Mutations in a minibinder against an insulinase family protein

The target is an insulinase family protein from Deinococcus: MSYNAAAWPTVPYTHADSPALLVLSRLLRAEYLLPELREKGGAYSGAASFEPRTGLFAMSSYRDPHLARTFGVFREARAFLAGVHEERTLTEAILSASKLLDPLTSPDTAGQLRVFSDHAGYTPEVQAAYKARLLAVTLDDLRRVAETWLTPERAAYGVVTGRDPNGQDGVAELGLRFEVAEV

The starting design is a 70-residue minibinder: MRRRRDDLEELLDRAEEAAEELIEELQEEGAKQVPFYVNDGGGDSDSPYSTRELKVMVLAVIAYQYKEFR

Structure prediction before any mutation:
Amino acid sequence: MSYNAAAWPTVPYTHADSPALLVLSRLLRAEYLLPELREKGGAYSGAASFEPRTGLFAMSSYRDPHLARTFGVFREARAFLAGVHEERTLTEAILSASKLLDPLTSPDTAGQLRVFSDHAGYTPEVQAAYKARLLAVTLDDLRRVAETWLTPERAAYGVVTGRDPNGQDGVAELGLRFEVAEV
Amino acid sequence: MRRRRDDLEELLDRAEEAAEELIEELQEEGAKQVPFYVNDGGGDSDSPYSTRELKVMVLAVIAYQYKEFR
């Protein structure tokens, strides 16, 4: 069993791309990562998250029998988005993301960092503008921010496993070499 | 675009703590030496995070997900 993650530095809530990144995290979780990792790959779960305060975008898998397959899935999110055309899919992701902005209805979920509504720069006016931009996100916005920010070269990768990740089939072909981390 | 340095440092401190808790919990589940493995992506000079910060953040993603589903 393995616990896998990829994390990308992106942009914080003050950046114009932030609302699209939040929506993207919800769409990828529901439409891509759960189907590919849990349903097809046999992981207990998969997640994507975006933290607007830090700009950290992440993808992860929980109790996953795979390493290289899963990192391939993380890397192919941009290709998956090219095939997403249904407005219903976008609408569901926007609604999911908007719930994260409401502290009364925003649950803590797997791999997800909570949006704080009461810190210095996140005034009611900024919150309202952010939500308005989030509700206006398009599929083209999602493709654009994914191509801009979620490249394989920008990611850091993590694995917790009882196996040697460097010895697993396909890992070297992805250009990945892992070292033990001091925490 | 500017992030608050205090908020970032606080997040990193909590992320390190969560990663240590995951290691301890996996050891209690009979995984006596379950190391964390990282690949830092070879460095992207446009990143707002150092290589060390990225390593901690990716491990924290795993740790937070583990806590949610255990």
């Amino acid at each position: 069993m393995s616990y896998n993650a990829a994390a990308w530095p992106t942009v914080p809530y003050t950046h114009a791309d932030s609302p699209a990144l939040l929506v993207l995290s919800r769409l990828l979780r529901a439409e891509y990562l759960l189907p590919e990792l849990r349903e097809k790959g046999g992981a207990y779960s998969g997640a994507a998250s975006f933290e607007p305060r830090t700009g950290l975008f992440a993808m992860s898998s929980y109790r996953d029998p795979h390493l290289a397959r899963t990192f391939g899935v993380f890397r192919e999110a941009r290709a998956f988005l090219a095939g997403v055309h249904e407005e219903r899919t976008l609408t569901e992701a926007i609604l999911s993301a908007s719930k994260l902005l409401d502290p009364l209805t925003s649950p803590d979920t797997a791999g997800q960092l909570r949006v704080f509504s009461d810190h210095a720069g996140y005034t009611p006016e900024v919150q309202a503008a952010y939500k308005a931009r989030l509700l206006a996100v398009t599929l083209d916005d999602l493709r654009r921010v994914a191509e801009t920010w979620l490249t394989p070269e920008r990611a850091a990768y993590g694995v917790v496993t009882g196996r040697d990740p460097n010895g697993q089939d396909g890992v070297a072909e992805l250009g990945l070499r892992f070292e033990v981390a001091e925490v | 675009m500017r992030r608050r340095r205090d908020d970032l440092e606080e997040l990193l401190d909590r992320a390190e703590e969560a990663a240590e808790e995951l290691i301890e919990e996996l050891q209690e589940e009979g995984a006596k030496q379950v190391p964390f493995y990282v690949n830092d992506g070879g460095g992207d000079s446009d990143s707002p995070y150092s290589t060390r910060e990225l390593k901690v953040m990716v491990l924290a993603v795993i740790a937070y997900q583990y806590k949610e589903f255990r």

All structures and binding outcomes here are model predictions, and experiments might show otherwise.

(1) What Q33K/P35G does to predicted binding is strengthen it greatly, and the variant replaces the starting design as the incumbent. In the binder's strand, Gln33 has no lasting contact, whereas Lys33 pairs its backbone with target Thr161 and forms a salt bridge with target Glu182. Pro35 only grazes the target, but Gly35 hydrogen-bonds to the backbone of target Val159. The binder shifts, pairing its Lys32 and Val34 with target Val183 and Ala181. Proline lacks an amide hydrogen, so its removal plausibly improves strand pairing, although neither mutation is tested alone.

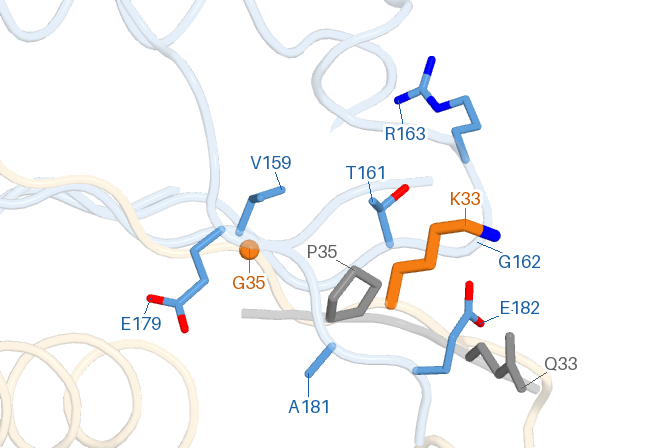
Q33K/P35G near target Val159, Thr161 and Glu182, with the old binder laid onto the new pose, old side chains gray, new ones orange and target residues blue. Throughout, dashed lines are the polar contacts of just the one model drawn; some don't hold up in repeat predictions, and the text doesn't count them.

(2) Predicted binding with I62R/Q65T worsens sharply, and the incumbent stays. In the binder's second helix, Ile62 rests against target Tyr3, Asn4, Ala5, Val159 and Val160; Arg62 retains only Tyr3 and Ala5. The shorter Thr65 loses Gln65's hydrogen bond to target Ser60 and its packing against target Tyr62. A charge on a largely nonpolar patch and the lost bond may both contribute.

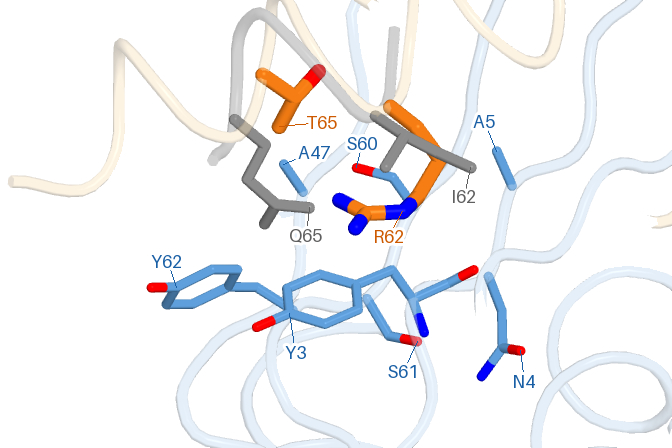
I62R/Q65T with target Tyr3, Ala5, Ser60 and Tyr62.

(3) Benchmarked against the incumbent, Y37M/L59G/I62R/Y64L ranks far lower for predicted binding and is dropped. On the binder's strand, Met37 keeps Tyr37's contacts except a hydrogen bond to target Gly175. Binder positions 59 and 64 have little contact before or after, while Arg62 gives up isoleucine's close packing. Arginine is again a suspect, though Gly59 could also destabilize the second helix.

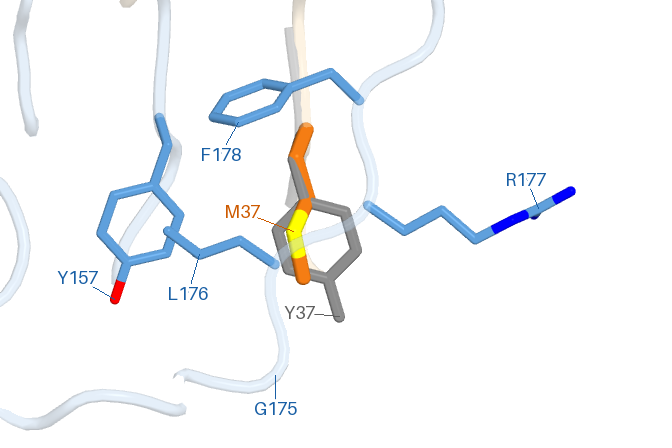
Y37M with target Tyr157 and Gly175 through Phe178.

(4) The predicted affinity of A15Y/V38I comes out ahead, making this variant the incumbent. In the binder's first helix, Ala15 has no stable contact, but the larger Tyr15 reaches target Thr54. On the strand, Ile38 lies against target Ala156, as Val38 does. Fuller packing at either site could account for the gain.

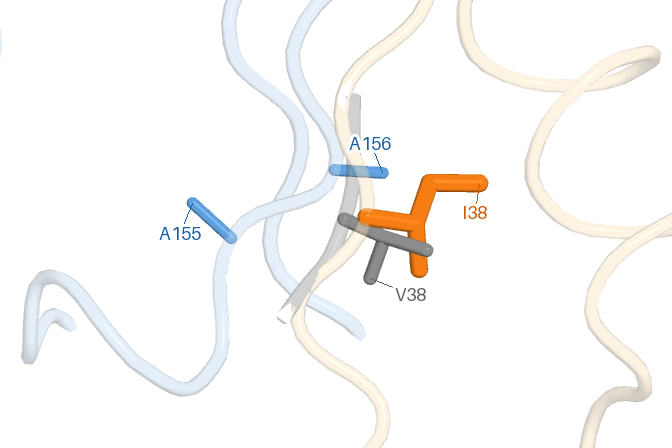
V38I beside target Ala155 and Ala156.

(5) Our model suggests that R14F/R70K has little effect on recognition of the target, so the incumbent remains. Arg14, in the binder's first helix, only brushes target Val115, and Phe14 finds no regular partner. At the binder's C terminus, arginine and lysine alike just skim target Tyr62. Such marginal contacts fit the neutral result.

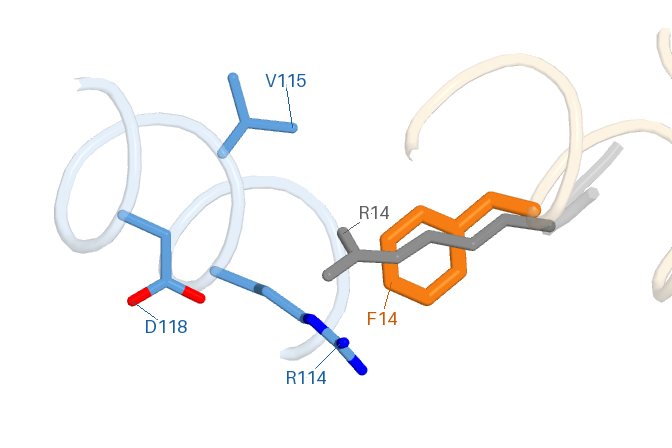
R14F with target Arg114, Val115 and Asp118.

(6) What Y37I/V58K does to predicted binding is weaken it severely, and it is discarded. In the incumbent, strand residue Tyr37 lies against target Tyr157 and Leu176 through Phe178, while Val58 of the second helix meets target Ala5, Ala7 and Gly158. The variant cannot be placed reliably, so its contacts are unknown. A long, charged lysine probably suits that nonpolar surface poorly, but losing the aromatic ring may also matter.

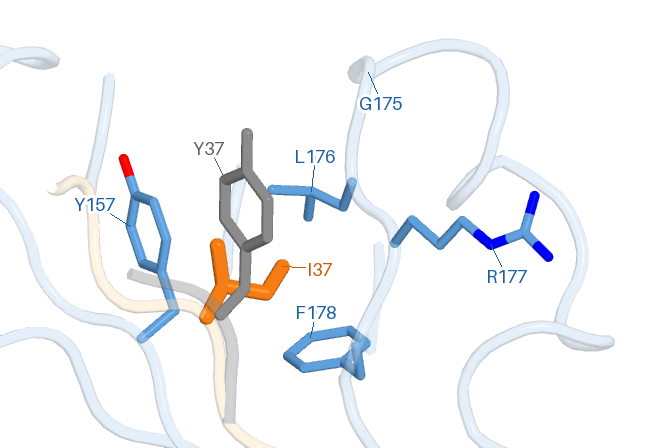
The site of Y37I with target Tyr157, Leu176 and Phe178.

(7) Predicted binding with D46Y/V61I holds about level, and the incumbent is kept. In a binder loop, Tyr46 replaces Asp46's salt bridge to target Arg154 with packing and a backbone hydrogen bond. In the second helix, Ile61 keeps Val61's contact with target Ala58 but loses target Ala5. These exchanges may be minor or may cancel.

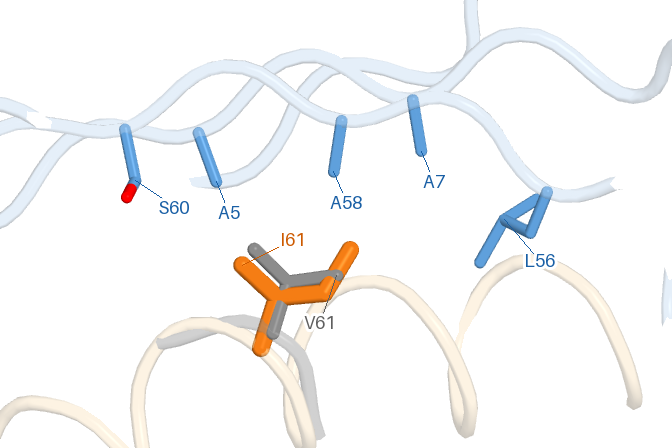
V61I with target Ala5, Leu56 and Ala58.

(8) Against the incumbent, I23M/K33W/F36A/E68S ranks far lower for computed binding and is not retained. Binder Trp33 keeps the backbone pairing with target Thr161 but cannot form lysine's salt bridge to target Glu182. Binder Ser68 loses glutamate's contact with target Thr109, while Met23 and Ala36 preserve contacts with target Val183 and Glu179, respectively. The missing charge pair is one possible cause, and removing the Phe36 ring might also loosen the binder's fold.

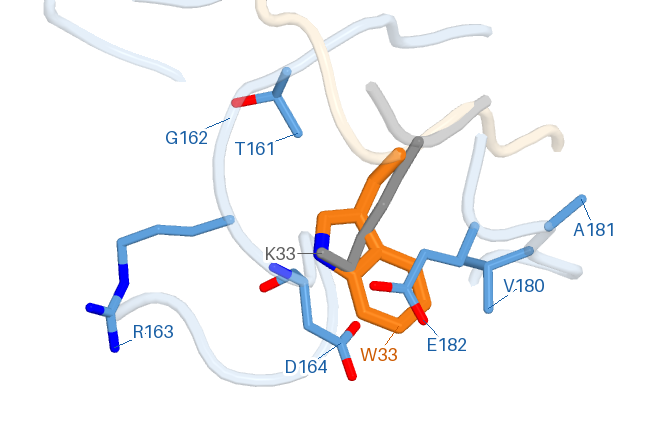
K33W with target Thr161, Arg163, Asp164 and Glu182.

(9) The modelled affinity of R14K/Q65N comes out roughly even with that of the incumbent, which stays. Binder position 14 goes from faint contact to none that persists. Binder Asn65 keeps Gln65's hydrogen bond to target Ser60 while losing its packing against target Tyr62. The shorter amide appears sufficient here.

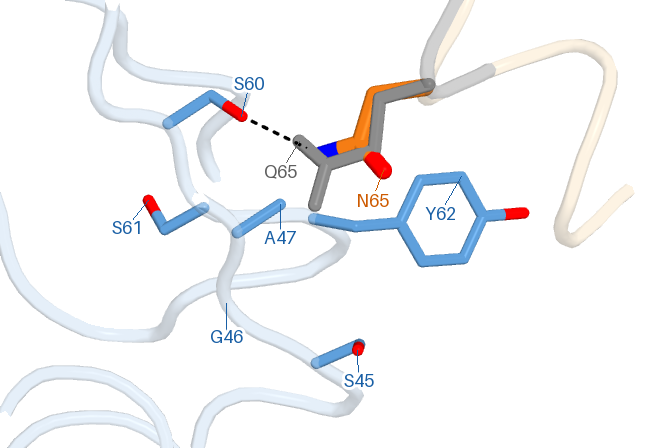
Q65N with target Ser60, Ser61 and Tyr62.

(10) Our model suggests that D7Q/K55D/I62V/Y66L strongly hinders recognition of the target, and the variant is set aside. In the incumbent, Asp7 hydrogen-bonds with target Arg53, Lys55 forms a salt bridge with target Glu179, and Ile62 and Tyr66 both touch target Tyr3. No dependable complex emerges for comparison. Asp55 might repel Glu179, and the smaller Val62 and Leu66 might leave the second helix loosely seated.

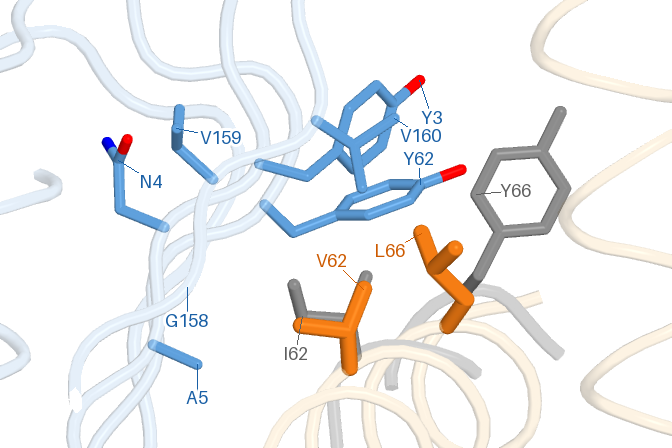
The sites of I62V/Y66L with target Tyr3, Ala5, Tyr62 and Val160.

(11) What L22I/A31L/K32T/G42A does to predicted binding is strengthen it, and the variant becomes the incumbent. In the loop before the binder's strand, Leu31 reaches target Tyr3 and Thr161, whereas Ala31 hardly meets the target. Thr32 retains Lys32's backbone pairing with target Val183 and adds hydrogen bonds to target Thr161 and Glu182. Beyond the strand, Ala42 pairs with the backbone of target Glu153 and touches target Arg154, contacts Gly42 lacks. Binder position 22 stays off the interface. The gain may reflect firmer anchoring at both ends of the strand.

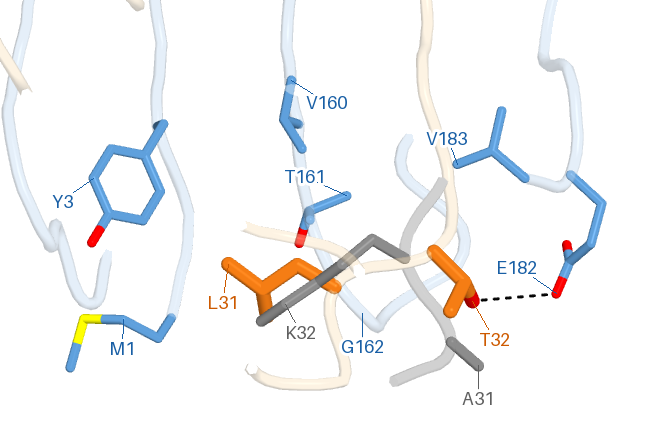
A31L/K32T with target Tyr3, Thr161, Glu182 and Val183.

(12) Predicted binding with L31V/Y37E/N39H/V61D worsens, leaving the incumbent in place. Binder Val31 trades target Tyr3 for Val160, and binder Glu37 keeps tyrosine's partners. In the following loop, His39 loses Asn39's hydrogen bonds to the backbone of target Pro152 and Ala155. Binder Asp61 gains hydrogen bonds to target Ser49 and Ser60 but leaves target Ala5. These new bonds may not repay the loosened loop and the cost of burying a charge.

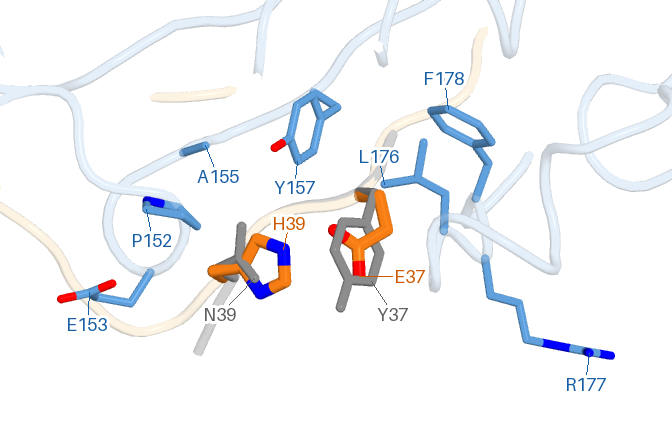
Y37E/N39H with target Pro152, Ala155, Tyr157 and Phe178.

(13) Benchmarked against the incumbent, R4F/I23M ranks lower for predicted binding and is not carried forward. In the binder's first helix, Phe4 settles against target Pro12 and Thr54, whereas Arg4 makes only glancing contacts. Met23 touches target Val183, as Ile23 does. Binder Met57 loses target Thr54, but other contacts form, and the changes do not clearly explain the decline.

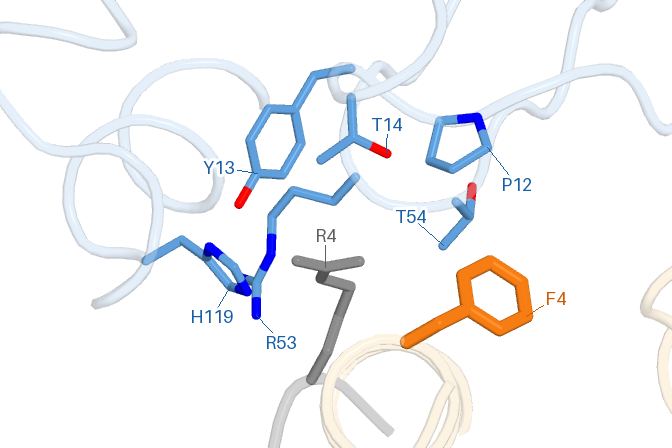
R4F with target Pro12, Tyr13 and Thr54.

(14) The predicted affinity of D7Y/V58S comes out far behind that of the incumbent, which stands. Binder Tyr7, like Asp7, hydrogen-bonds with target Arg53, and it adds packing there and against target Val115 and His119. Binder Ser58 keeps target Ala156 but loses Gly158, and binder Asn39 loses its backbone pairing with target Ala155. Together with trial 6, this suggests that position 58 prefers a nonpolar side chain, though neither trial isolates it.

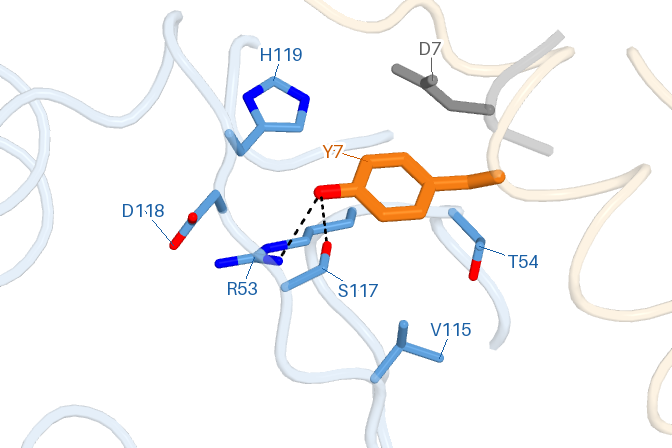
D7Y near target Arg53, Val115 and His119, with the old binder laid onto the new pose.

(15) Our model suggests that L31N/K33P/S47P/M57N greatly hinders recognition of the target, so it is dropped. Binder Pro33 retains a backbone bond to target Thr161 but loses the salt bridge to target Glu182. The polar Asn31 and Asn57 give up packing against target Thr161 and Thr54, respectively, while loop position 47 has little contact either way. As in trial 8, a large decline accompanies the loss of Lys33, though reduced nonpolar packing may share responsibility.

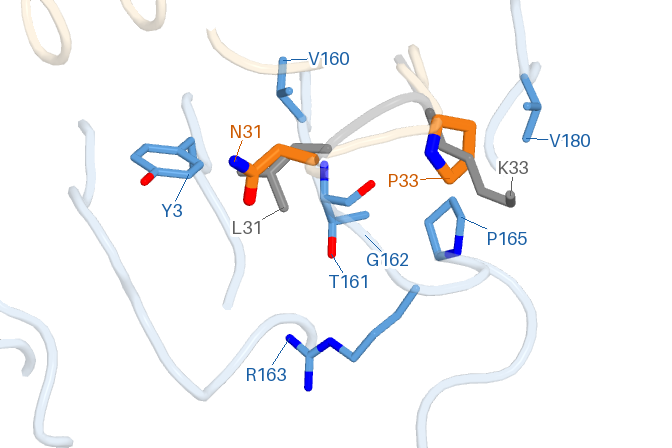
L31N/K33P with target Tyr3, Thr161, Arg163 and Val180.

The best design overall comes from trial 11, carries A15Y/L22I/A31L/K32T/Q33K/P35G/V38I/G42A, and is predicted to bind far better than the start, with a confidently modelled interface: MRRRRDDLEELLDRYEEAAEEIIEELQEEGLTKVGFYINDGAGDSDSPYSTRELKVMVLAVIAYQYKEFR

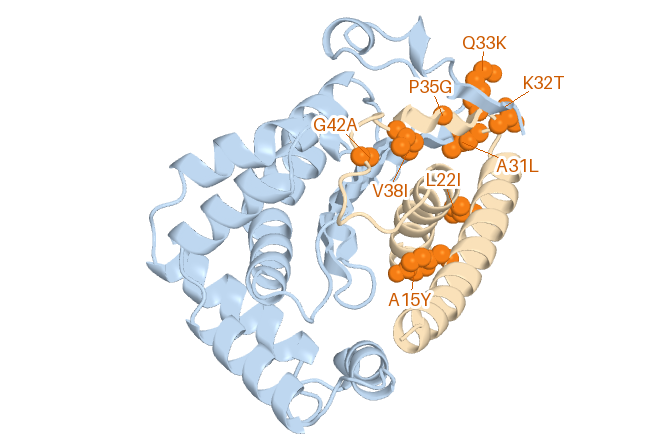
The whole final complex, with the target pale blue, the binder pale orange and side chains that differ from the start as orange spheres.

The predictions favor a binder whose strand pairs, backbone to backbone, with target segments Tyr157 to Thr161 and Glu179 to Val183. Because every trial combines mutations, preferences at single positions are inferences. Along the binder's strand, the favored set is Lys33 opposite target Glu182, glycine in place of proline at 35, Tyr37 against target Tyr157 and Phe178, and a branched nonpolar residue at 38. Binder Leu31, Thr32, Asn39 and Ala42 secure the flanking loops, and Tyr15 adds contact with target Thr54.

On the binder's second helix, the predictions favor nonpolar side chains at 57, 58, 61 and 62, covering target Tyr3, Ala5, Leu56, Ala58 and Ala156. They also favor lysine at 55 facing target Glu179 and an amide at 65 for target Ser60. Binder positions 14, 46 and 70 appear tolerant of the changes tried. The changes to avoid are charged or polar residues on that nonpolar face, especially at 58 and 62, loss of the positive charge at 33, and disruption of the backbone pairing.